User: The target is the FHA domain-containing protein from Verrucomicrobiota bacterium.

Target sequence: MAAMSSPGGGQNTGSVDFGSKSDLRPSAPKNARLELVVEGKAFICRDGTIIGLESDLAPEVFKQVPGLEVRHALLGIEQGDWFILTPRNVARPLRLDGVTLPRGERRPLDKVRHHVEFDALRLGLRLSPR

Starting binder sequence: YSPAFGQLLRWLREFFRAVRRRRPGLSREEYRRLIFEFMEMFGIDIEEFSEEELEALVEEMAGQ

Backbone model:
């Protein structure tokens, strides 16, 4: 049962941590506006936005997070597509949509909404047409 | 300069906007150190840039 070793119709190894069968979120538009949602407030991101203790966005929230590093992740654009980049030396990477981000790698933000977690910290990433 | 230079320049501008707000009065040497630290942290290969490009990054950030 190679393709369906975990029955339940459409289960994927990368997307089934929550019992979800598939990812039904719409794809992010090219050249999207990216917003970081922190405690219900949305902040517009720029190419190079930092998540961490040195964040320019919502600094009062990030400064209170135990174990958050000064530069924990970077939000960037490449060829019209947003990504999140995890530093090579971060001790505990963020989780994106339930998956721990690999150090030193860019992961695409290819859906209209993503969820970021670090201990009790919860962030939204929202992608919309400009 | 290369397309990689342009992206790094944009990233450094965003980075130093926050840094300067919190730590005003950085010296040129401190800008250089922070730029190289940023590159190492985010896996940006210093060898892809000429000395001229690296000095231009320092000059651009320190002149802001």
């Amino acid at each position: 049962m190679a393709a369906m070793s975990s029955p339940g119709g459409g289960q994927n190894t990368g997307s089934v941590d929550f019992g979800s069968k598939s990812d039904l979120r719409p794809s992010a538009p090219k050249n999207a506006r990216l917003e970081l949602v922190v405690e219900g407030k949305a902040f517009i991101c720029r190419d190079g936005t930092i998540i961490g203790l040195e964040s320019d966005l919502a600094p009062e929230v990030f400064k209170q997070v135990p174990g958050l590093e000064v530069r924990h992740a970077l939000l960037g654009i490449e060829q019209g597509d947003w990504f999140i980049l995890t530093p090579r030396n971060v001790a505990r990477p963020l989780r994106l949509d339930g998956v721990t981000l690999p150090r030193g790698e860019r992961r695409p933000l290819d859906k209209v909404r993503h969820h970021v977690e670090f201990d009790a910290l919860r962030l939204g990433l929202r992608l919309s047409p400009r | 300069y290369s397309p990689a230079f342009g992206q790094l320049l944009r990233w450094l501008r965003e980075f130093f906007r926050a840094v300067r707000r919190r730590r005003p009065g950085l010296s040129r040497e401190e800008y250089r150190r922070l730029i190289f630290e940023f590159m190492e942290m985010f896996g940006i290969d210093i060898e892809e840039f000429s000395e001229e490009e690296l000095e231009a990054l320092v000059e651009e950030m320190a002149g802001q």

Model: All structures and binding effects here are computed, not measured.

User: What happens on changing the binder's tryptophan 11 to leucine?

Model: Trp11 hydrogen-bonds to the target's Asp47 and rests against Asp47, Gly48, Leu74, Phe83 and Leu85. The replacement is predicted to be very harmful. No reliable binding pose emerges, perhaps because this arrangement depends on the ring's breadth and hydrogen bond.

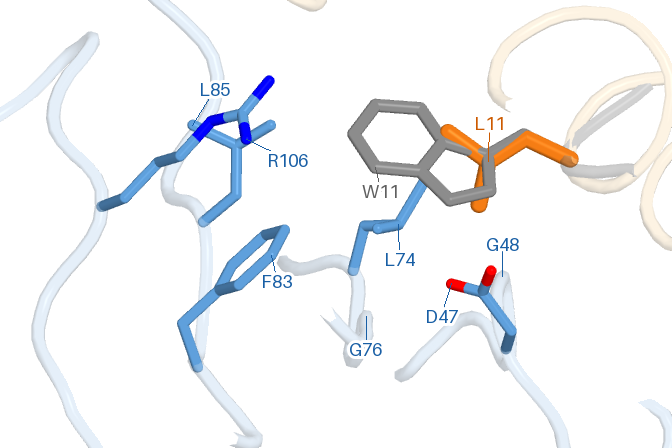
Tryptophan 11 to leucine, overlaid on the earlier pose near Asp47, Leu74 and Phe83, with the old side chain gray, the new orange and target residues blue. Each close-up shows one of several predicted models, with close polar atoms joined by dashes; the text goes by what most predictions agree on, which may be fewer bonds.

User: And arginine 17 to glutamate?

Model: Arg17 lies near a like charge, the target's Arg46. The calculation disfavors the variant and finds no dependable pose. Relieving that repulsion is apparently not enough, and the target's nearby Asp56 may prefer arginine.

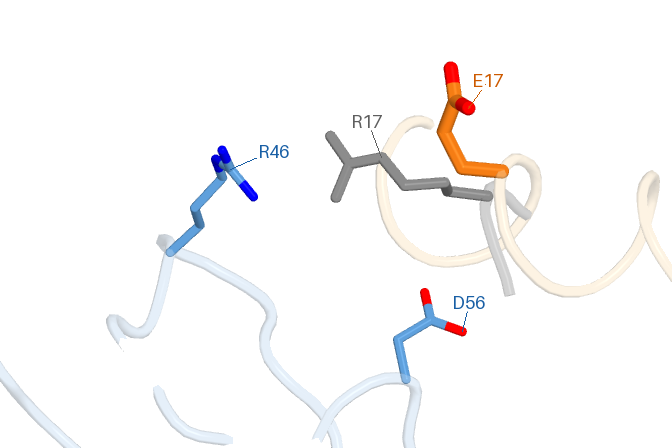
Arginine 17 to glutamate, with target Arg46 and Asp56.

User: What about glutamate 37 to alanine?

Model: Glu37, in the second helix, forms a salt bridge with the target's Arg71. This replacement is predicted to be harmful. The pose becomes uncertain, plausibly because alanine cannot pair with that charge.

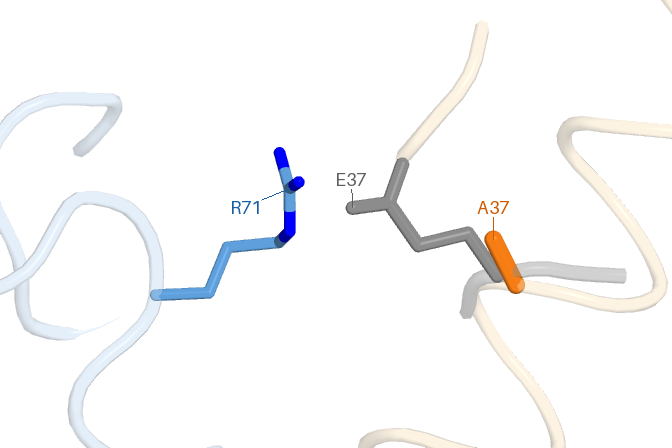
Glutamate 37 to alanine, with target Arg71.

User: How does arginine 17 to tryptophan fare?

Model: Again the starting point is Arg17 beside the target's Arg46. Tryptophan is disfavored by the calculation, with no trustworthy pose. Both an acid and an aromatic do worse, suggesting that arginine contributes something despite its positive neighbor.

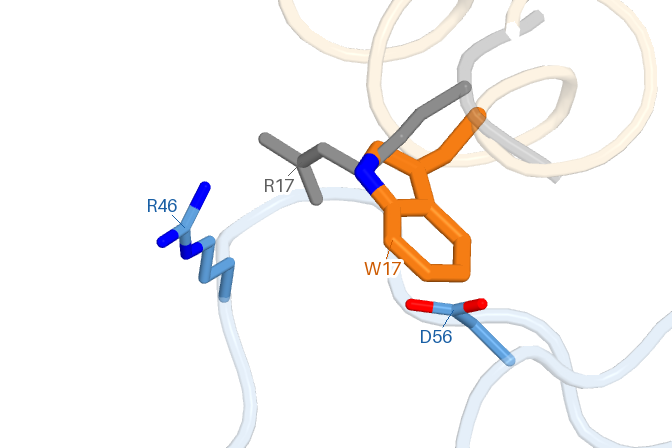
Arginine 17 to tryptophan, overlaid on the earlier pose near target Arg46 and Asp56.

User: What does alanine 18 to valine do?

Model: Ala18 only grazes the target's Glu54 and Asp56. The calculation strongly favors this variant, which becomes the working design. Valine presses against Asp56, probably filling space that alanine leaves empty. The binder's Gln7 gains a hydrogen bond to target Arg106, while its Arg22 loses hold of Leu53 and Glu54.

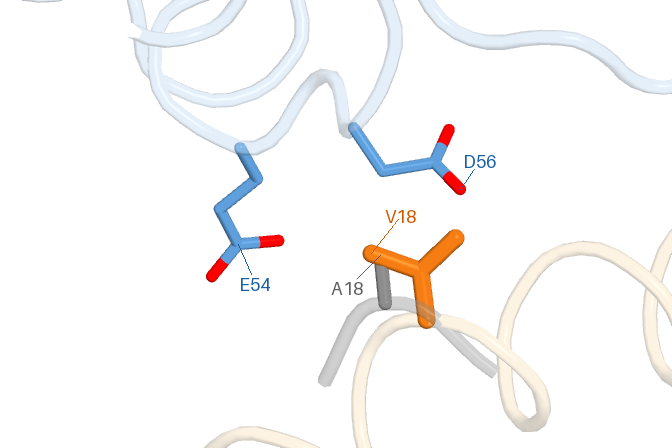
Alanine 18 to valine, with target Glu54 and Asp56.

User: And glutamate 14 to serine?

Model: Glu14 lies against the target's Arg46 and Gly48, near the like-charged Asp56. The replacement is predicted to be very harmful. Serine scarcely reaches Gly48 and Thr49, so it is probably too short to cover this patch. The bond from binder Gln7 to Arg106 also disappears.

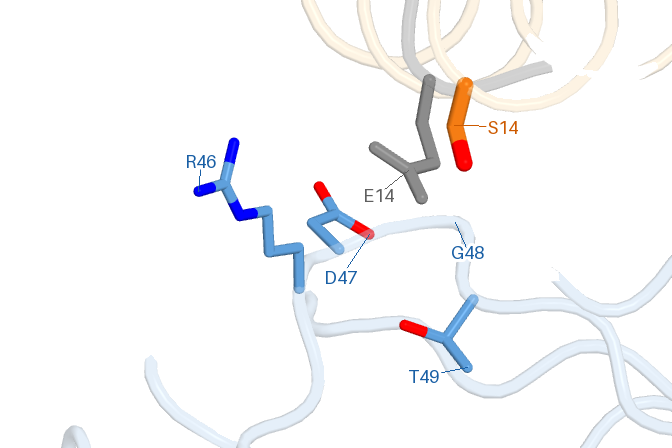
Glutamate 14 to serine, with target Arg46, Gly48 and Thr49.

User: What about methionine 41 to glutamate?

Model: Met41 contacts the target's Arg71 and Pro87, and its backbone hydrogen-bonds to that of Arg88. Glutamate is predicted to be helpful and joins the working design. It keeps the backbone bond and forms a salt bridge with Arg71, which likely outweighs the lost packing.

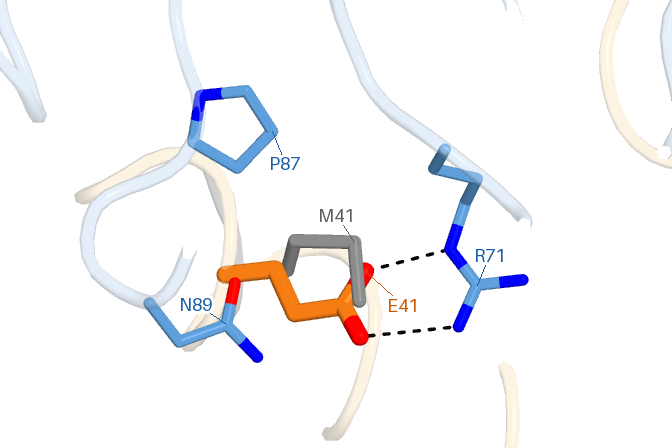
Methionine 41 to glutamate, with target Arg71 and Pro87.

User: How about phenylalanine 38 to glutamine?

Model: Phe38 sits against the target's Leu74. The calculation strongly disfavors the variant, and no convincing pose remains. A polar amide is presumably a poor substitute for a ring on this hydrophobic surface.

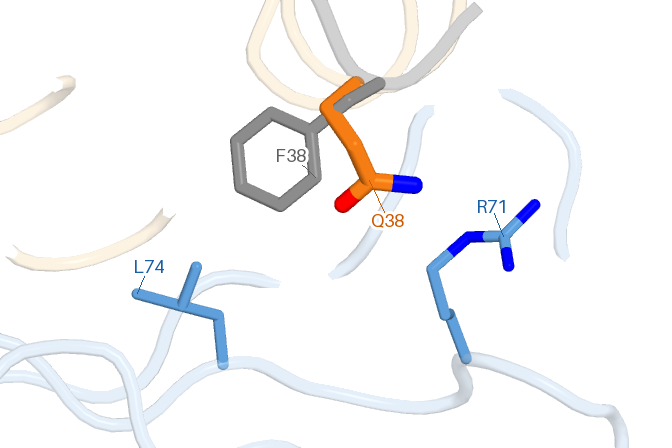
Phenylalanine 38 to glutamine, overlaid on the earlier pose near target Arg71 and Leu74.

User: And glutamate 40 to isoleucine?

Model: Glu40 just brushes the target's Arg88. Isoleucine is predicted to be harmful. It touches Arg88 just as lightly, and the binder's Glu41 gains contact with Pro87, so the contacts do not explain the decline.

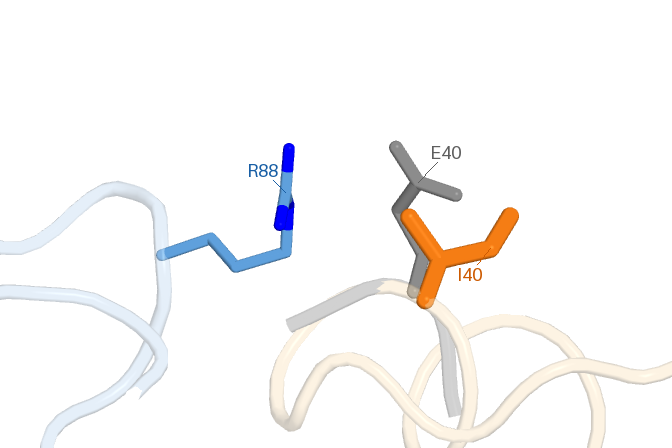
Glutamate 40 to isoleucine, with target Arg88.

User: What comes of phenylalanine 42 to leucine?

Model: Phe42 nestles among the target's Ile50, Arg71, Leu74, Leu85 and Pro87. This replacement is heavily disfavored by the calculation, leaving no credible pose. Leucine is also hydrophobic, so the ring's size and shape probably matter.

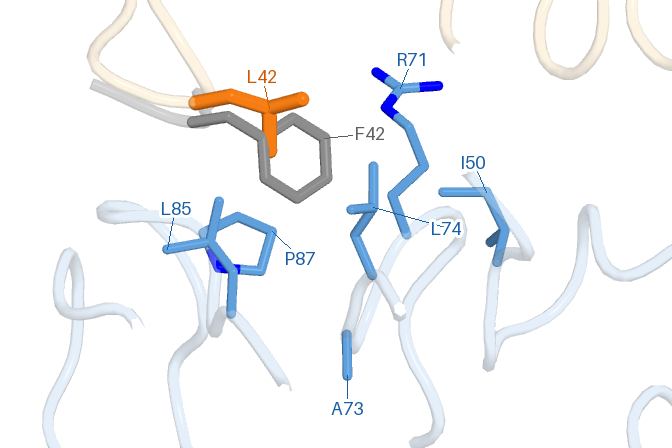
Phenylalanine 42 to leucine, with target Ile50, Arg71, Leu74, Leu85 and Pro87.

User: And phenylalanine 15 to proline?

Model: Phe15, in the first helix, leans on the target's Arg71. Proline is predicted to be helpful and is carried into the working design. It settles against Gly48, while the binder's Arg22 gains hydrogen bonds to the backbone of Leu53 and Ser55. Binder Trp11 switches its hydrogen bond from Asp47 to the Ile77 backbone, and the links from binder Arg10 to Asp47 and Gln7 to Arg106 vanish. Proline usually strains a helix, but here it may let the helix seat differently.

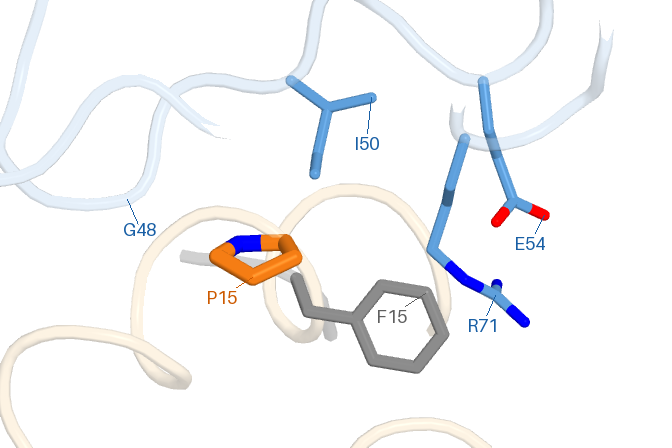
Phenylalanine 15 to proline, with target Gly48 and Arg71.

User: What about glutamate 40 to aspartate?

Model: Glu40 has only its glancing contact with the target's Arg88. The replacement is predicted to be harmless, with no clear gain, so glutamate stays. Aspartate makes the same faint contact. Given the isoleucine result, charge or polarity may matter more here than length.

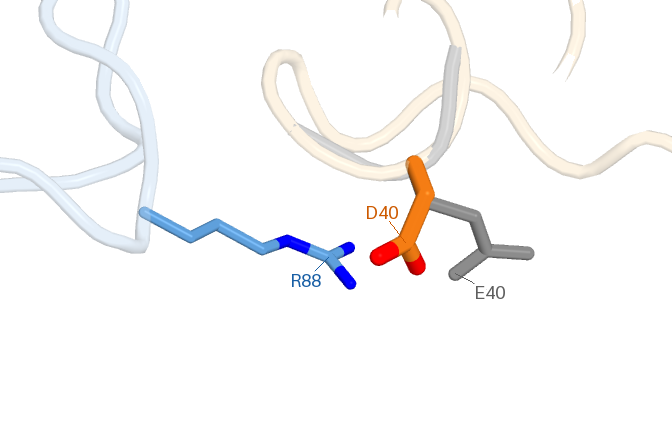
Glutamate 40 to aspartate, with target Arg88.

User: What does tryptophan 11 to leucine do in the present working design?

Model: Trp11 now bonds to the target's Ile77 backbone and lies against Phe83 and Arg106. This time leucine is predicted to be harmless, though it is not adopted. It packs against Leu74, while binder Phe42 gains contact with Thr86 and binder Gln7 loses its bond to Ile77. The intervening replacements seem to have made the interface less dependent on tryptophan.

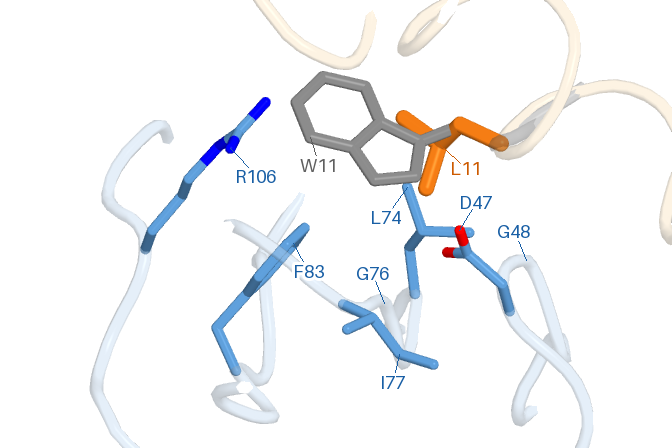
Tryptophan 11 to leucine, with target Leu74, Ile77, Phe83 and Arg106.

User: And the binder's isoleucine 46 to valine?

Model: Ile46 sits in a loop without lasting target contact. The calculation is indifferent to this variant, and isoleucine stays. Valine makes no stable contact either, which probably explains why little changes.

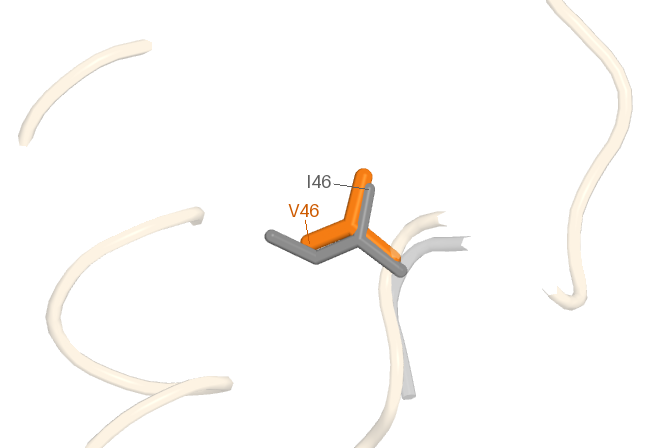
Isoleucine 46 to valine, with no target residue close enough to show.

User: How does glutamate 14 to arginine turn out?

Model: Glu14 still rests on the target's Arg46 and Gly48. Arginine is disfavored by the calculation. It forms a salt bridge with Asp56 but places its positive charge against Arg46. The binder's Arg10 and Trp11 return to Asp47, its Gln7 and Trp11 release Ile77, and its Pro15 leaves Gly48. Repulsion and this rearrangement may cost more than the new bridges provide.

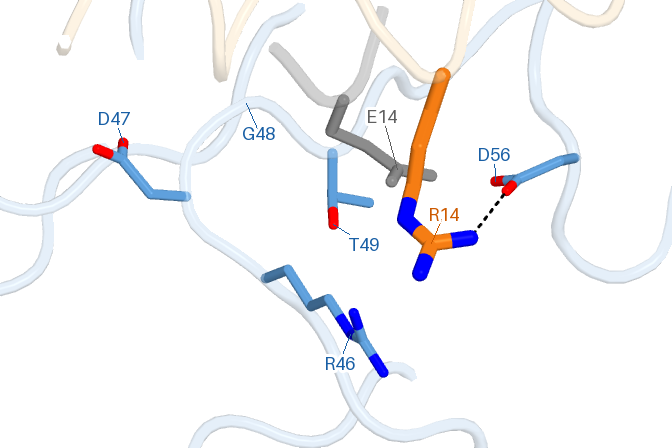
Glutamate 14 to arginine, with target Arg46, Gly48 and Asp56.

User: What about arginine 22 to tyrosine?

Model: Arg22 hydrogen-bonds to the target's Leu53 and Ser55 backbone, lies along Glu54 and pairs with Asp56. The replacement is predicted to be very harmful. Tyrosine merely skims Asp56 and Lys63, probably because a stiff, neutral ring cannot reproduce arginine's network on this acidic loop.

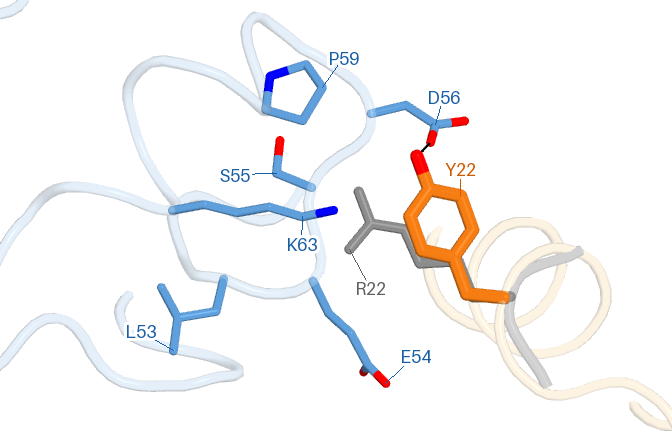
Arginine 22 to tyrosine, with target Leu53, Glu54, Ser55, Asp56 and Lys63.

User: And glutamate 41 to aspartate?

Model: Glu41 has a salt bridge to the target's Arg71 and a backbone hydrogen bond to Arg88. The calculation disfavors aspartate. It keeps both interactions and adds a hydrogen bond to Asn89, so the contacts leave the result unexplained. The shorter side chain might force a less comfortable fit.

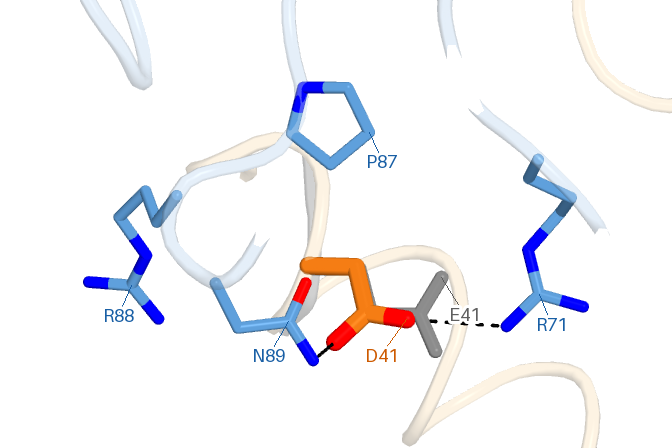
Glutamate 41 to aspartate, with target Arg71, Arg88 and Asn89.

User: Which design is best overall?

Model: It is the working design combining alanine 18 to valine, methionine 41 to glutamate and phenylalanine 15 to proline. The calculation strongly favors it over the start and models its interface with confidence.

Final binder sequence: YSPAFGQLLRWLREPFRVVRRRRPGLSREEYRRLIFEFMEEFGIDIEEFSEEELEALVEEMAGQ

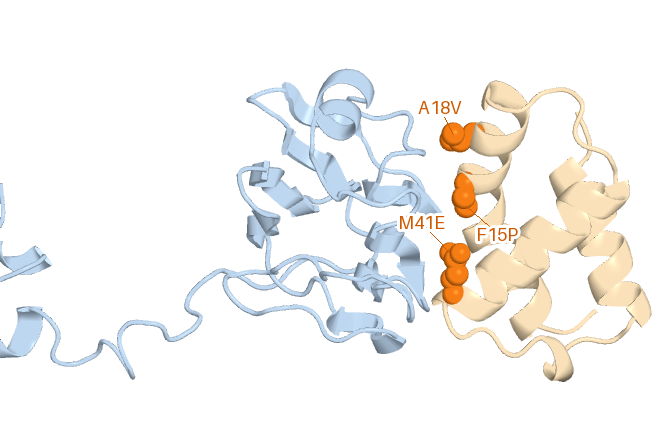
The final complex, with the target pale blue, the binder pale orange and the side chains that differ from the start as orange spheres.

User: What does this target want from a binder?

Model: The predictions favor aromatic rings at binder positions 38 and 42, against the target surface formed by Arg71, Leu74, Leu85 and Pro87. They also favor acids near Arg71, with glutamate at 41 and, as tested in the starting design, at 37.

The target's acidic loop around Glu54 and Asp56 suits valine at binder position 18 and arginine at 17 and 22. Both arginines pair with Asp56 in the final model, as does the binder's untested Arg21. Near target Arg46 and Gly48, the preference is for glutamate at 14 and proline at 15. Tryptophan at 11 matters greatly at first, but leucine does about as well in the final setting.

The predictions advise against serine or arginine at 14, glutamate or tryptophan at 17, tyrosine at 22, alanine at 37, giving up either ring at 38 or 42, isoleucine at 40 and a shorter acid at 41.